Researcher: The target is a bacterial gamma-butyrobetaine hydroxylase-like N-terminal domain-containing protein: MDHFPTKISANRTNRILTIEWDDGHVSQYPFGLLRAACPCASCRGGHEYMRSEPDEEVFEVNLPESPATRMKKLEAVGSYAITIEWEDGHHFGIFNWHYLRKLCPCEICRPSK

The starting nanobody is: QVQLVESGGGLVQPGGSLRLSCAASGFTFSVSVMNWVRQPPGKGLEWVSGIRPKRDKTTYADSVEGRFTIIRDNDKKMVYLQMTSLKTEDTAVYYCARYLITIDGQESDHEGQGTQVTVSS

In silico complex, binder last:
Amino acid sequence: MDHFPTKISANRTNRILTIEWDDGHVSQYPFGLLRAACPCASCRGGHEYMRSEPDEEVFEVNLPESPATRMKKLEAVGSYAITIEWEDGHHFGIFNWHYLRKLCPCEICRPSK
Amino acid sequence: QVQLVESGGGLVQPGGSLRLSCAASGFTFSVSVMNWVRQPPGKGLEWVSGIRPKRDKTTYADSVEGRFTIIRDNDKKMVYLQMTSLKTEDTAVYYCARYLITIDGQESDHEGQGTQVTVSS
Repeated sequence: MDHFPTKISANRTNRILTIEWDDGHVSQYPFGLLRAACPCASCRGGHEYMRSEPDEEVFEVNLPESPATRMKKLEAVGSYAITIEWEDGHHFGIFNWHYLRKLCPCEICRPSK
Repeated sequence: QVQLVESGGGLVQPGGSLRLSCAASGFTFSVSVMNWVRQPPGKGLEWVSGIRPKRDKTTYADSVEGRFTIIRDNDKKMVYLQMTSLKTEDTAVYYCARYLITIDGQESDHEGQGTQVTVSS
């Protein structure tokens, strides 16, 4: 089932990206999670790799505060995604809505156990 | 260059109706989600309604559901907001947008000048 955002808000003090979705769900993403889950080829370790869903391993890694996890820019990519530029200059990841919804770390979207 | 030009605002009495229009250019309109957002006097932007590219999914804020209808015309690159049963709390500048993005609470990128709707006795 496809979901579309209605509002996308970054808070750089709290280091959280919030997405309100058109089904009423709200996702909150720590910046460390977003950087660990960057879907670009260089972050995934292979030029031929394109994944539509995040690896489960990214939820076990919460990268600490550093230039690699400080958000510099947040921009729309057409009507289907956002891109994030980090203060270390990395800006190649395209986070489409399907990927972001699967990345939601909340208890409902990612139950523990 | 992306351009969104809103029109159709005006002064109406409570219970009245109004139809807003948005002319879009500078991007591939037919694959874009389109939204209406509004800015009430002295307040920040709030989302009103959205419509998916295929027109098969429309969404509304609770405060306007049942009273407002969002419509798109992909051939003309137009989005409309049909407003009925208008209330004084609907008074705002209305903007069309692809989505609402903010950083640190800063209201971003409404790309047009908006159109004023005033609902007053």

How does it sit?

Modeller: All structures and binding effects here are predictions from scoring modelled interfaces, not measurements. Numbering runs sequentially along each chain, without an antibody scheme.

The binder's CDR3 loop lies along a target strand, where its Leu100, Thr102 and Asp104 form backbone hydrogen bonds with target Ile8 and Ala10. Two salt bridges flank this pairing: binder Asp104 with target Arg12, and binder Arg52 with target Asp22.

Researcher: What does Asp104 to His do to the binder?

Modeller: Predicted binding is weaker. Besides its salt bridge, aspartate packs against target Arg12 and hydrogen-bonds to its backbone. The histidine variant has no reliable pose, but losing the negative charge is a plausible cause.

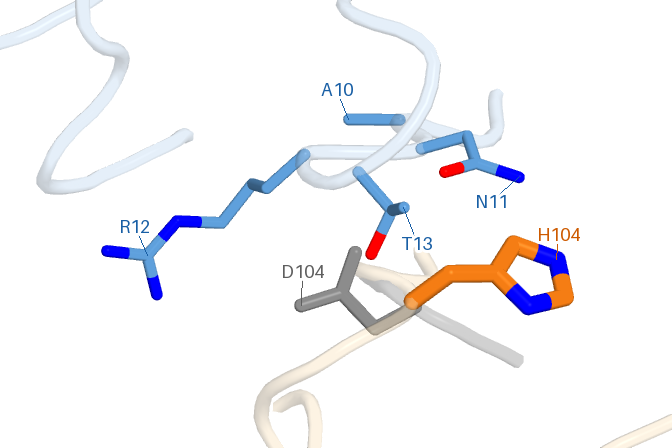
Asp104 to His, with the old side chain gray, the new one orange, and target Ala10, Asn11, Arg12 and Thr13 blue. Dashes in these pictures mark polar contacts in a single prediction; the description keeps to bonds found in a majority of the models.

Researcher: And Asp104 to Ser with Gly105 to Leu?

Modeller: The pair is expected to hurt. Serine cannot replace the salt bridge, and leucine adds bulk where glycine only grazes target Ala10. The new placement is uncertain, and neither mutation can be blamed alone.

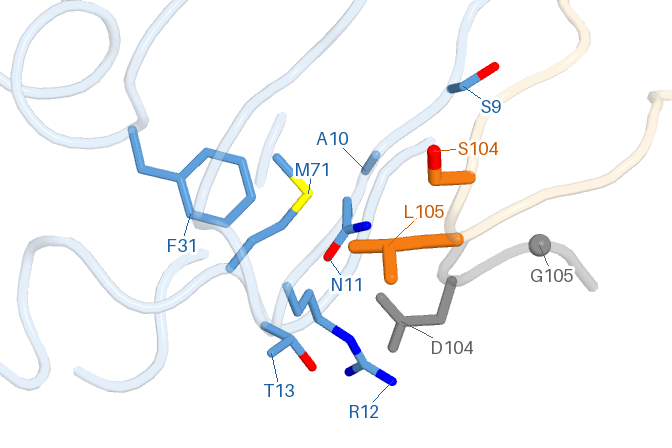
Asp104 to Ser and Gly105 to Leu, overlaid on the earlier pose near target Ala10 and Arg12.

Researcher: What about Ser32 to Ile, in CDR1, with Tyr99 to Asp, in CDR3?

Modeller: The modelled interaction gets weaker. Ser32 just brushes target Ser79, while Tyr99 rests against target Ala76, Ser79 and Trp97 and hydrogen-bonds to the Gly78 backbone. Aspartate may be too short to reach there, though the variant lacks a dependable pose and either change could be responsible.

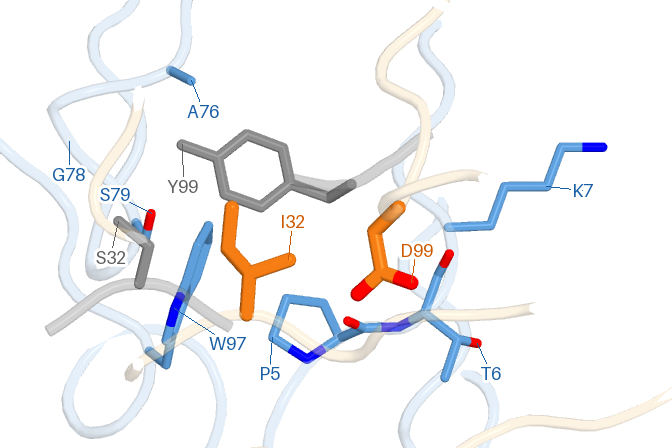
Ser32 to Ile and Tyr99 to Asp, near target Ala76, Gly78, Ser79 and Trp97.

Researcher: How does Asp104 to Gly fare?

Modeller: It is inferior by the score, with no trustworthy placement. Glycine offers target Arg12 no charge partner and may also loosen the paired backbone.

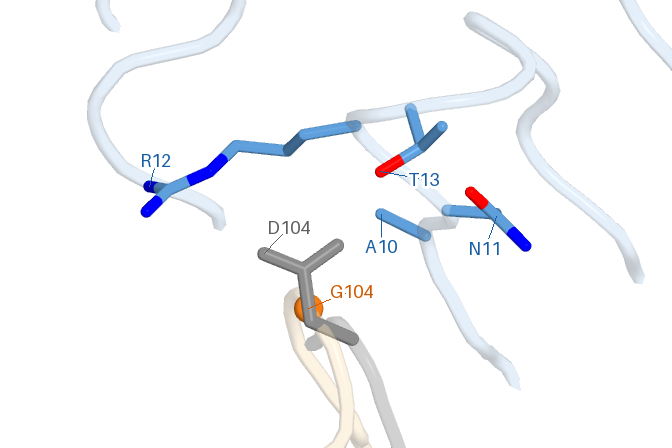
Asp104 to Gly, beside target Ala10 through Thr13.

Researcher: Thr59 to Arg, just past CDR2?

Modeller: Predicted binding is about the same, so threonine stays. It packs against target Asp22, whereas arginine only skims Asp22 and Thr6. A nearby opposite charge does not guarantee a salt bridge.

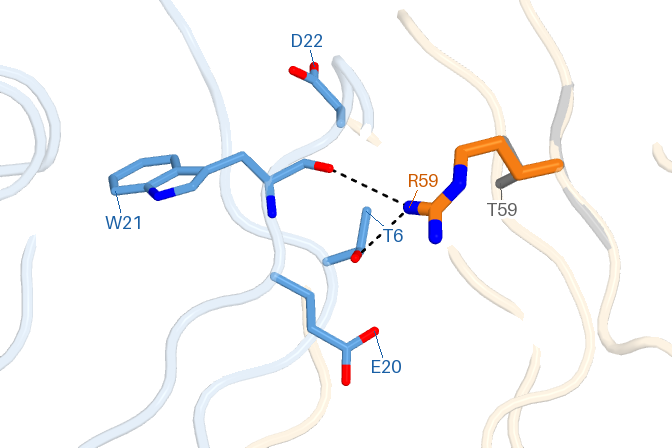
Thr59 to Arg near target Thr6 and Asp22, with the old binder overlaid on the new pose.

Researcher: And Arg52 to Tyr, within CDR2?

Modeller: That is expected to reduce affinity. On the target, arginine pairs with Asp22, hydrogen-bonds to the Asp2 backbone and lies against Phe4. Tyrosine's contacts are unresolved, but a neutral ring cannot supply that salt bridge.

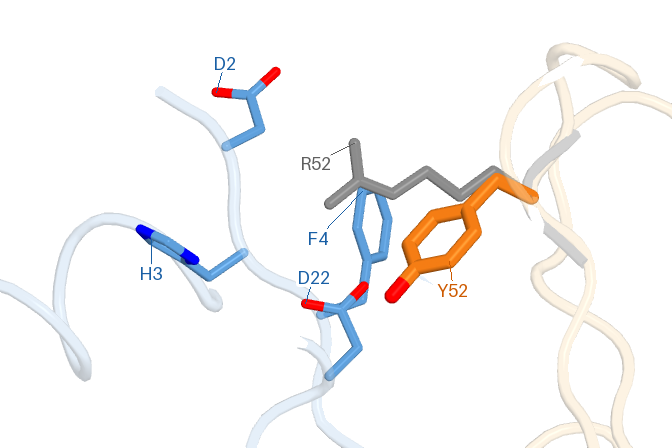
Arg52 to Tyr, overlaid on the earlier pose near target Asp2, Phe4 and Asp22.

Researcher: What happens with Asp104 to Lys?

Modeller: Predicted binding is weaker, and no convincing pose emerges. A positive charge replaces the partner of target Arg12, probably turning attraction into repulsion.

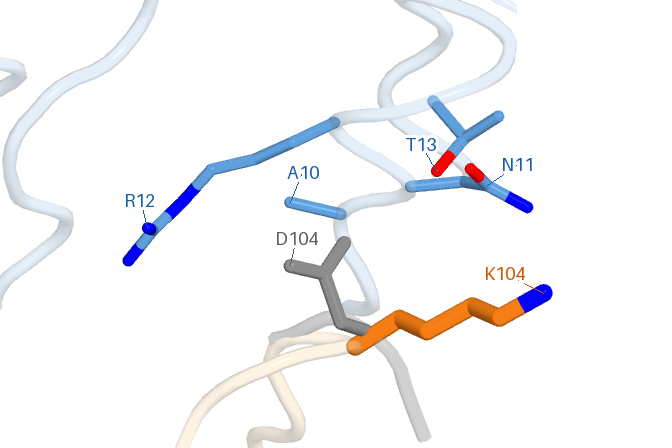
Asp104 to Lys, beside target Ala10 through Thr13.

Researcher: Thr102 to Phe?

Modeller: The two are level by the score, and threonine remains. Phenylalanine keeps the backbone bonds to target Ile8 and Ala10 and adds packing against Lys7 and Ser9. The backbone seems to do the main work here.

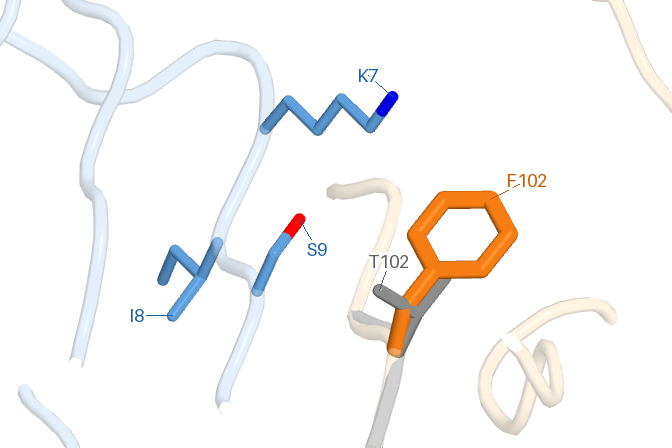
Thr102 to Phe, with target Lys7, Ile8 and Ser9.

Researcher: And Leu100 to Val?

Modeller: The modelled interaction hardly changes. Both residues touch target Lys7 and pair with the Ile8 backbone. Valine adds a backbone bond to target Thr6 without evident benefit, so the starting design is still the running best.

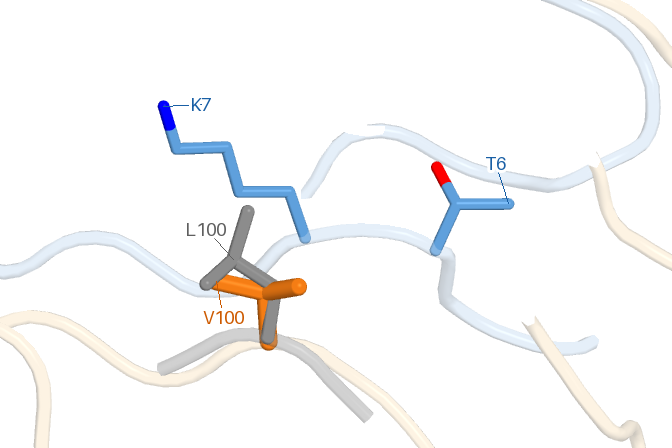
Leu100 to Val, with target Thr6 and Lys7.

Researcher: What about Val33 to Tyr, in CDR1?

Modeller: It is expected to enhance affinity and is carried forward. Valine touches only target Phe4, while tyrosine also reaches Thr6 and Asp22. That reach may help in this setting, though it does not establish that size is the reason.

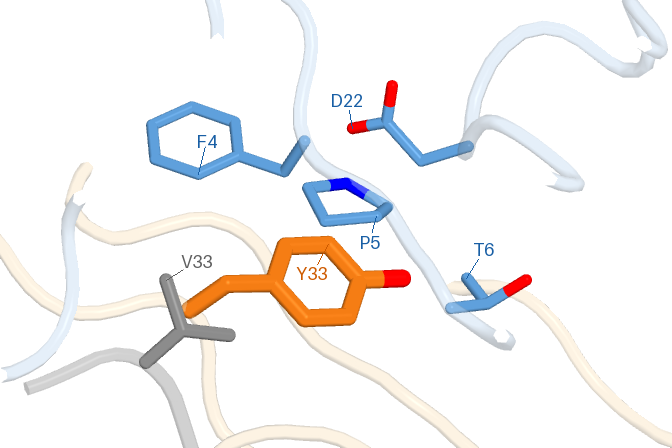
Val33 to Tyr, with target Phe4, Thr6 and Asp22.

Researcher: Ile103 to Phe, in CDR3?

Modeller: Predicted binding roughly matches the running best, so isoleucine stays. It already lies against target Arg12 and Leu74. The ring adds target Ala10, Met71 and Lys73, but covering more surface brings no clear gain.

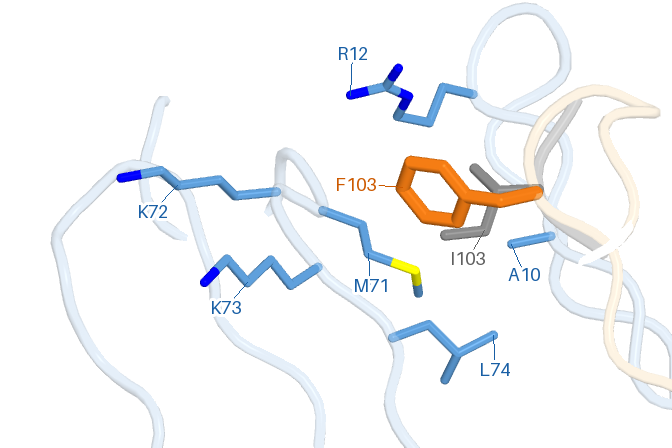
Ile103 to Phe, among target Ala10, Arg12, Met71, Lys73 and Leu74.

Researcher: How about Arg52 to Asn?

Modeller: This mutation is expected to hurt. The bonds to target Asp2 and Asp22 disappear, and asparagine holds no consistent contact. Together with the tyrosine result, this suggests that the site needs arginine's charge and reach.

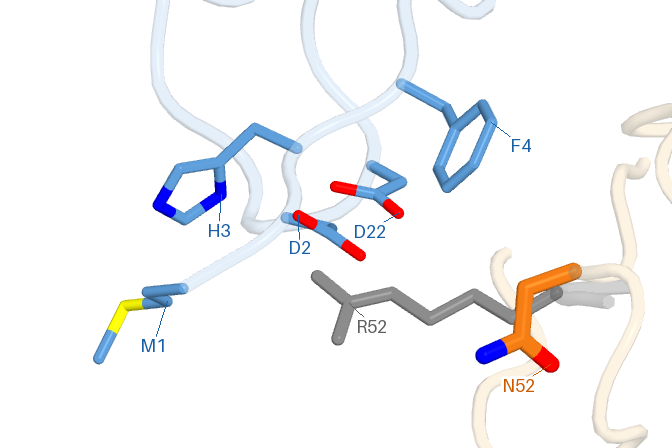
Arg52 to Asn, with target Asp2, Phe4 and Asp22.

Researcher: And next door, Pro53 to Val?

Modeller: The modelled interaction gets weaker. Proline sits against target Phe4, and the valine variant cannot be placed with confidence. Both are nonpolar, so proline's ring may matter for shaping CDR2.

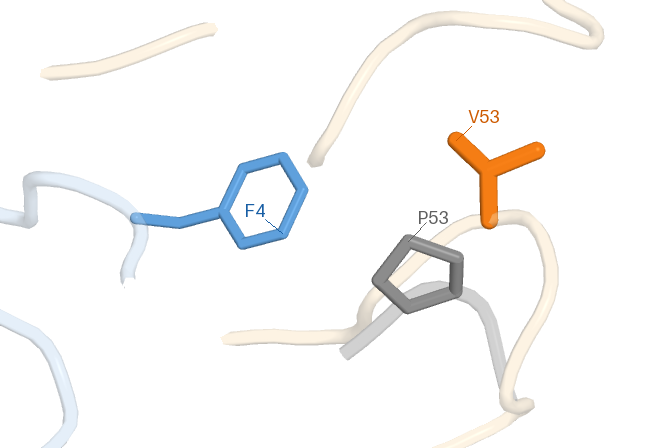
Pro53 to Val, beside target Phe4.

Researcher: What of Tyr99 to Arg with Ile101 to Leu, both in CDR3?

Modeller: Predicted binding is stronger, and both join the running best. Arginine keeps the hydrogen bond to the target's Gly78 backbone but loses tyrosine's packing. Leucine touches only target Leu74, where isoleucine also meets Ile8 and Ala76. These contacts do not explain the gain, and this round cannot divide the credit.

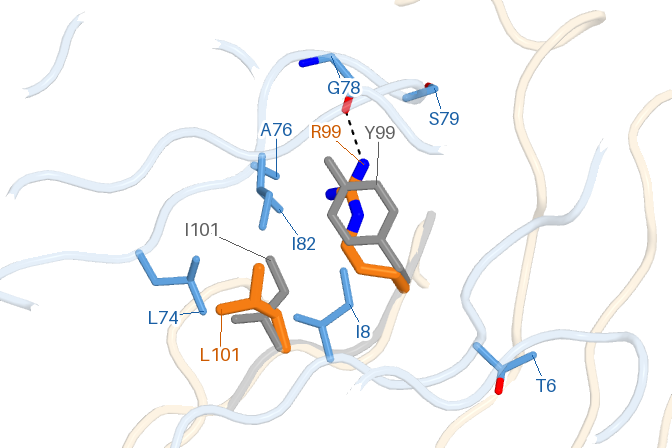
Tyr99 to Arg and Ile101 to Leu, with target Ile8, Leu74, Ala76 and Gly78.

Researcher: Tyr33 to Ala?

Modeller: It is superior by the score and is kept. Alanine retains only the contact with target Phe4, but binder Arg52 and Thr59 gain packing against target Asp22. Removing the ring may let those neighbours settle around the aspartate.

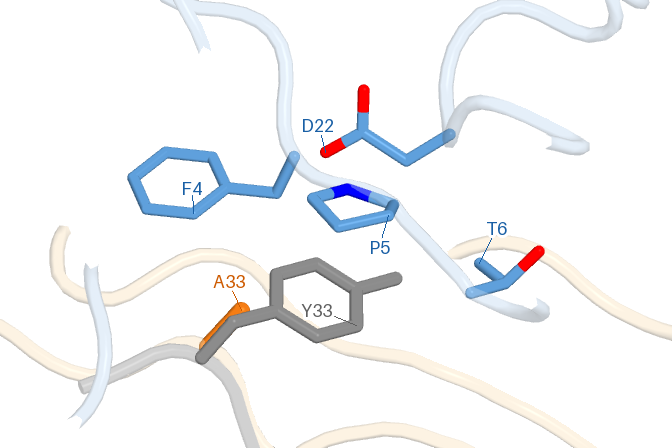
Tyr33 to Ala, with target Phe4, Thr6 and Asp22.

Researcher: And Leu101 to Ile?

Modeller: The reversal is expected to reduce affinity, so leucine stays. In this design both touch target Ile8 and Leu74, and isoleucine adds Ala76. Elsewhere, binder Ile103 gains contact with target Ala10, while binder Arg52 loses its packing against target Asp22. Isoleucine's branching near the backbone may shift how the binder sits. This round isolates a preference for leucine, but Arg99's own contribution remains unknown.

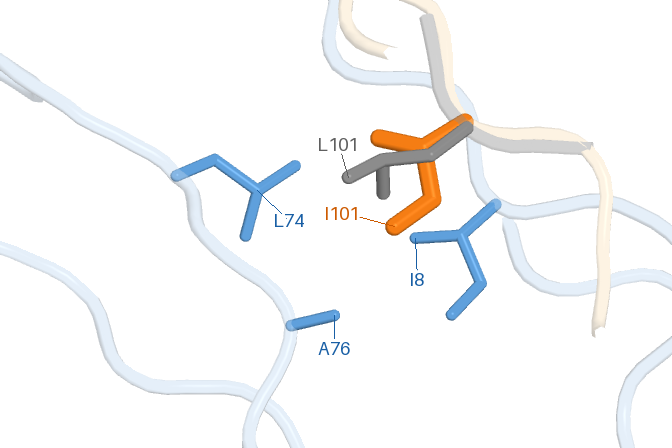
Leu101 to Ile, with target Ile8, Leu74 and Ala76.

Researcher: Which design is best overall?

Modeller: The one carrying Val33 to Ala, Tyr99 to Arg and Ile101 to Leu, whose predicted binding is far stronger than the start's: QVQLVESGGGLVQPGGSLRLSCAASGFTFSVSAMNWVRQPPGKGLEWVSGIRPKRDKTTYADSVEGRFTIIRDNDKKMVYLQMTSLKTEDTAVYYCARRLLTIDGQESDHEGQGTQVTVSS

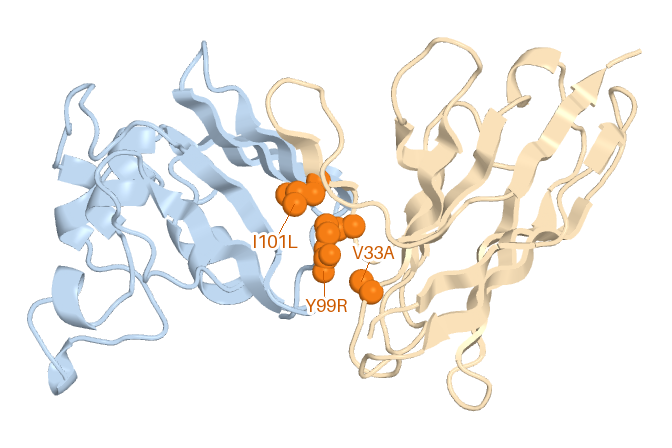
The final complex, with the target pale blue, the binder pale orange and side chains that differ from the start as orange spheres.

Researcher: What does this target want from a binder?

Modeller: The predictions favor a CDR3 backbone paired with target Thr6, Ile8 and Ala10, held between two charged anchors: binder Asp104 against target Arg12, and binder Arg52 against target Asp22. They also favor Pro53 and a small Ala33 against target Phe4, and Leu101 against target Ile8 and Leu74. At binder position 99, a long hydrogen-bond donor that reaches target Gly78 appears suitable.

Aromatic rings at binder positions 102 and 103 are tolerated without predicted gain, as are valine at 100 and arginine at 59. The changes to avoid are removing either anchor's charge, swapping Pro53 for valine and returning position 101 to isoleucine.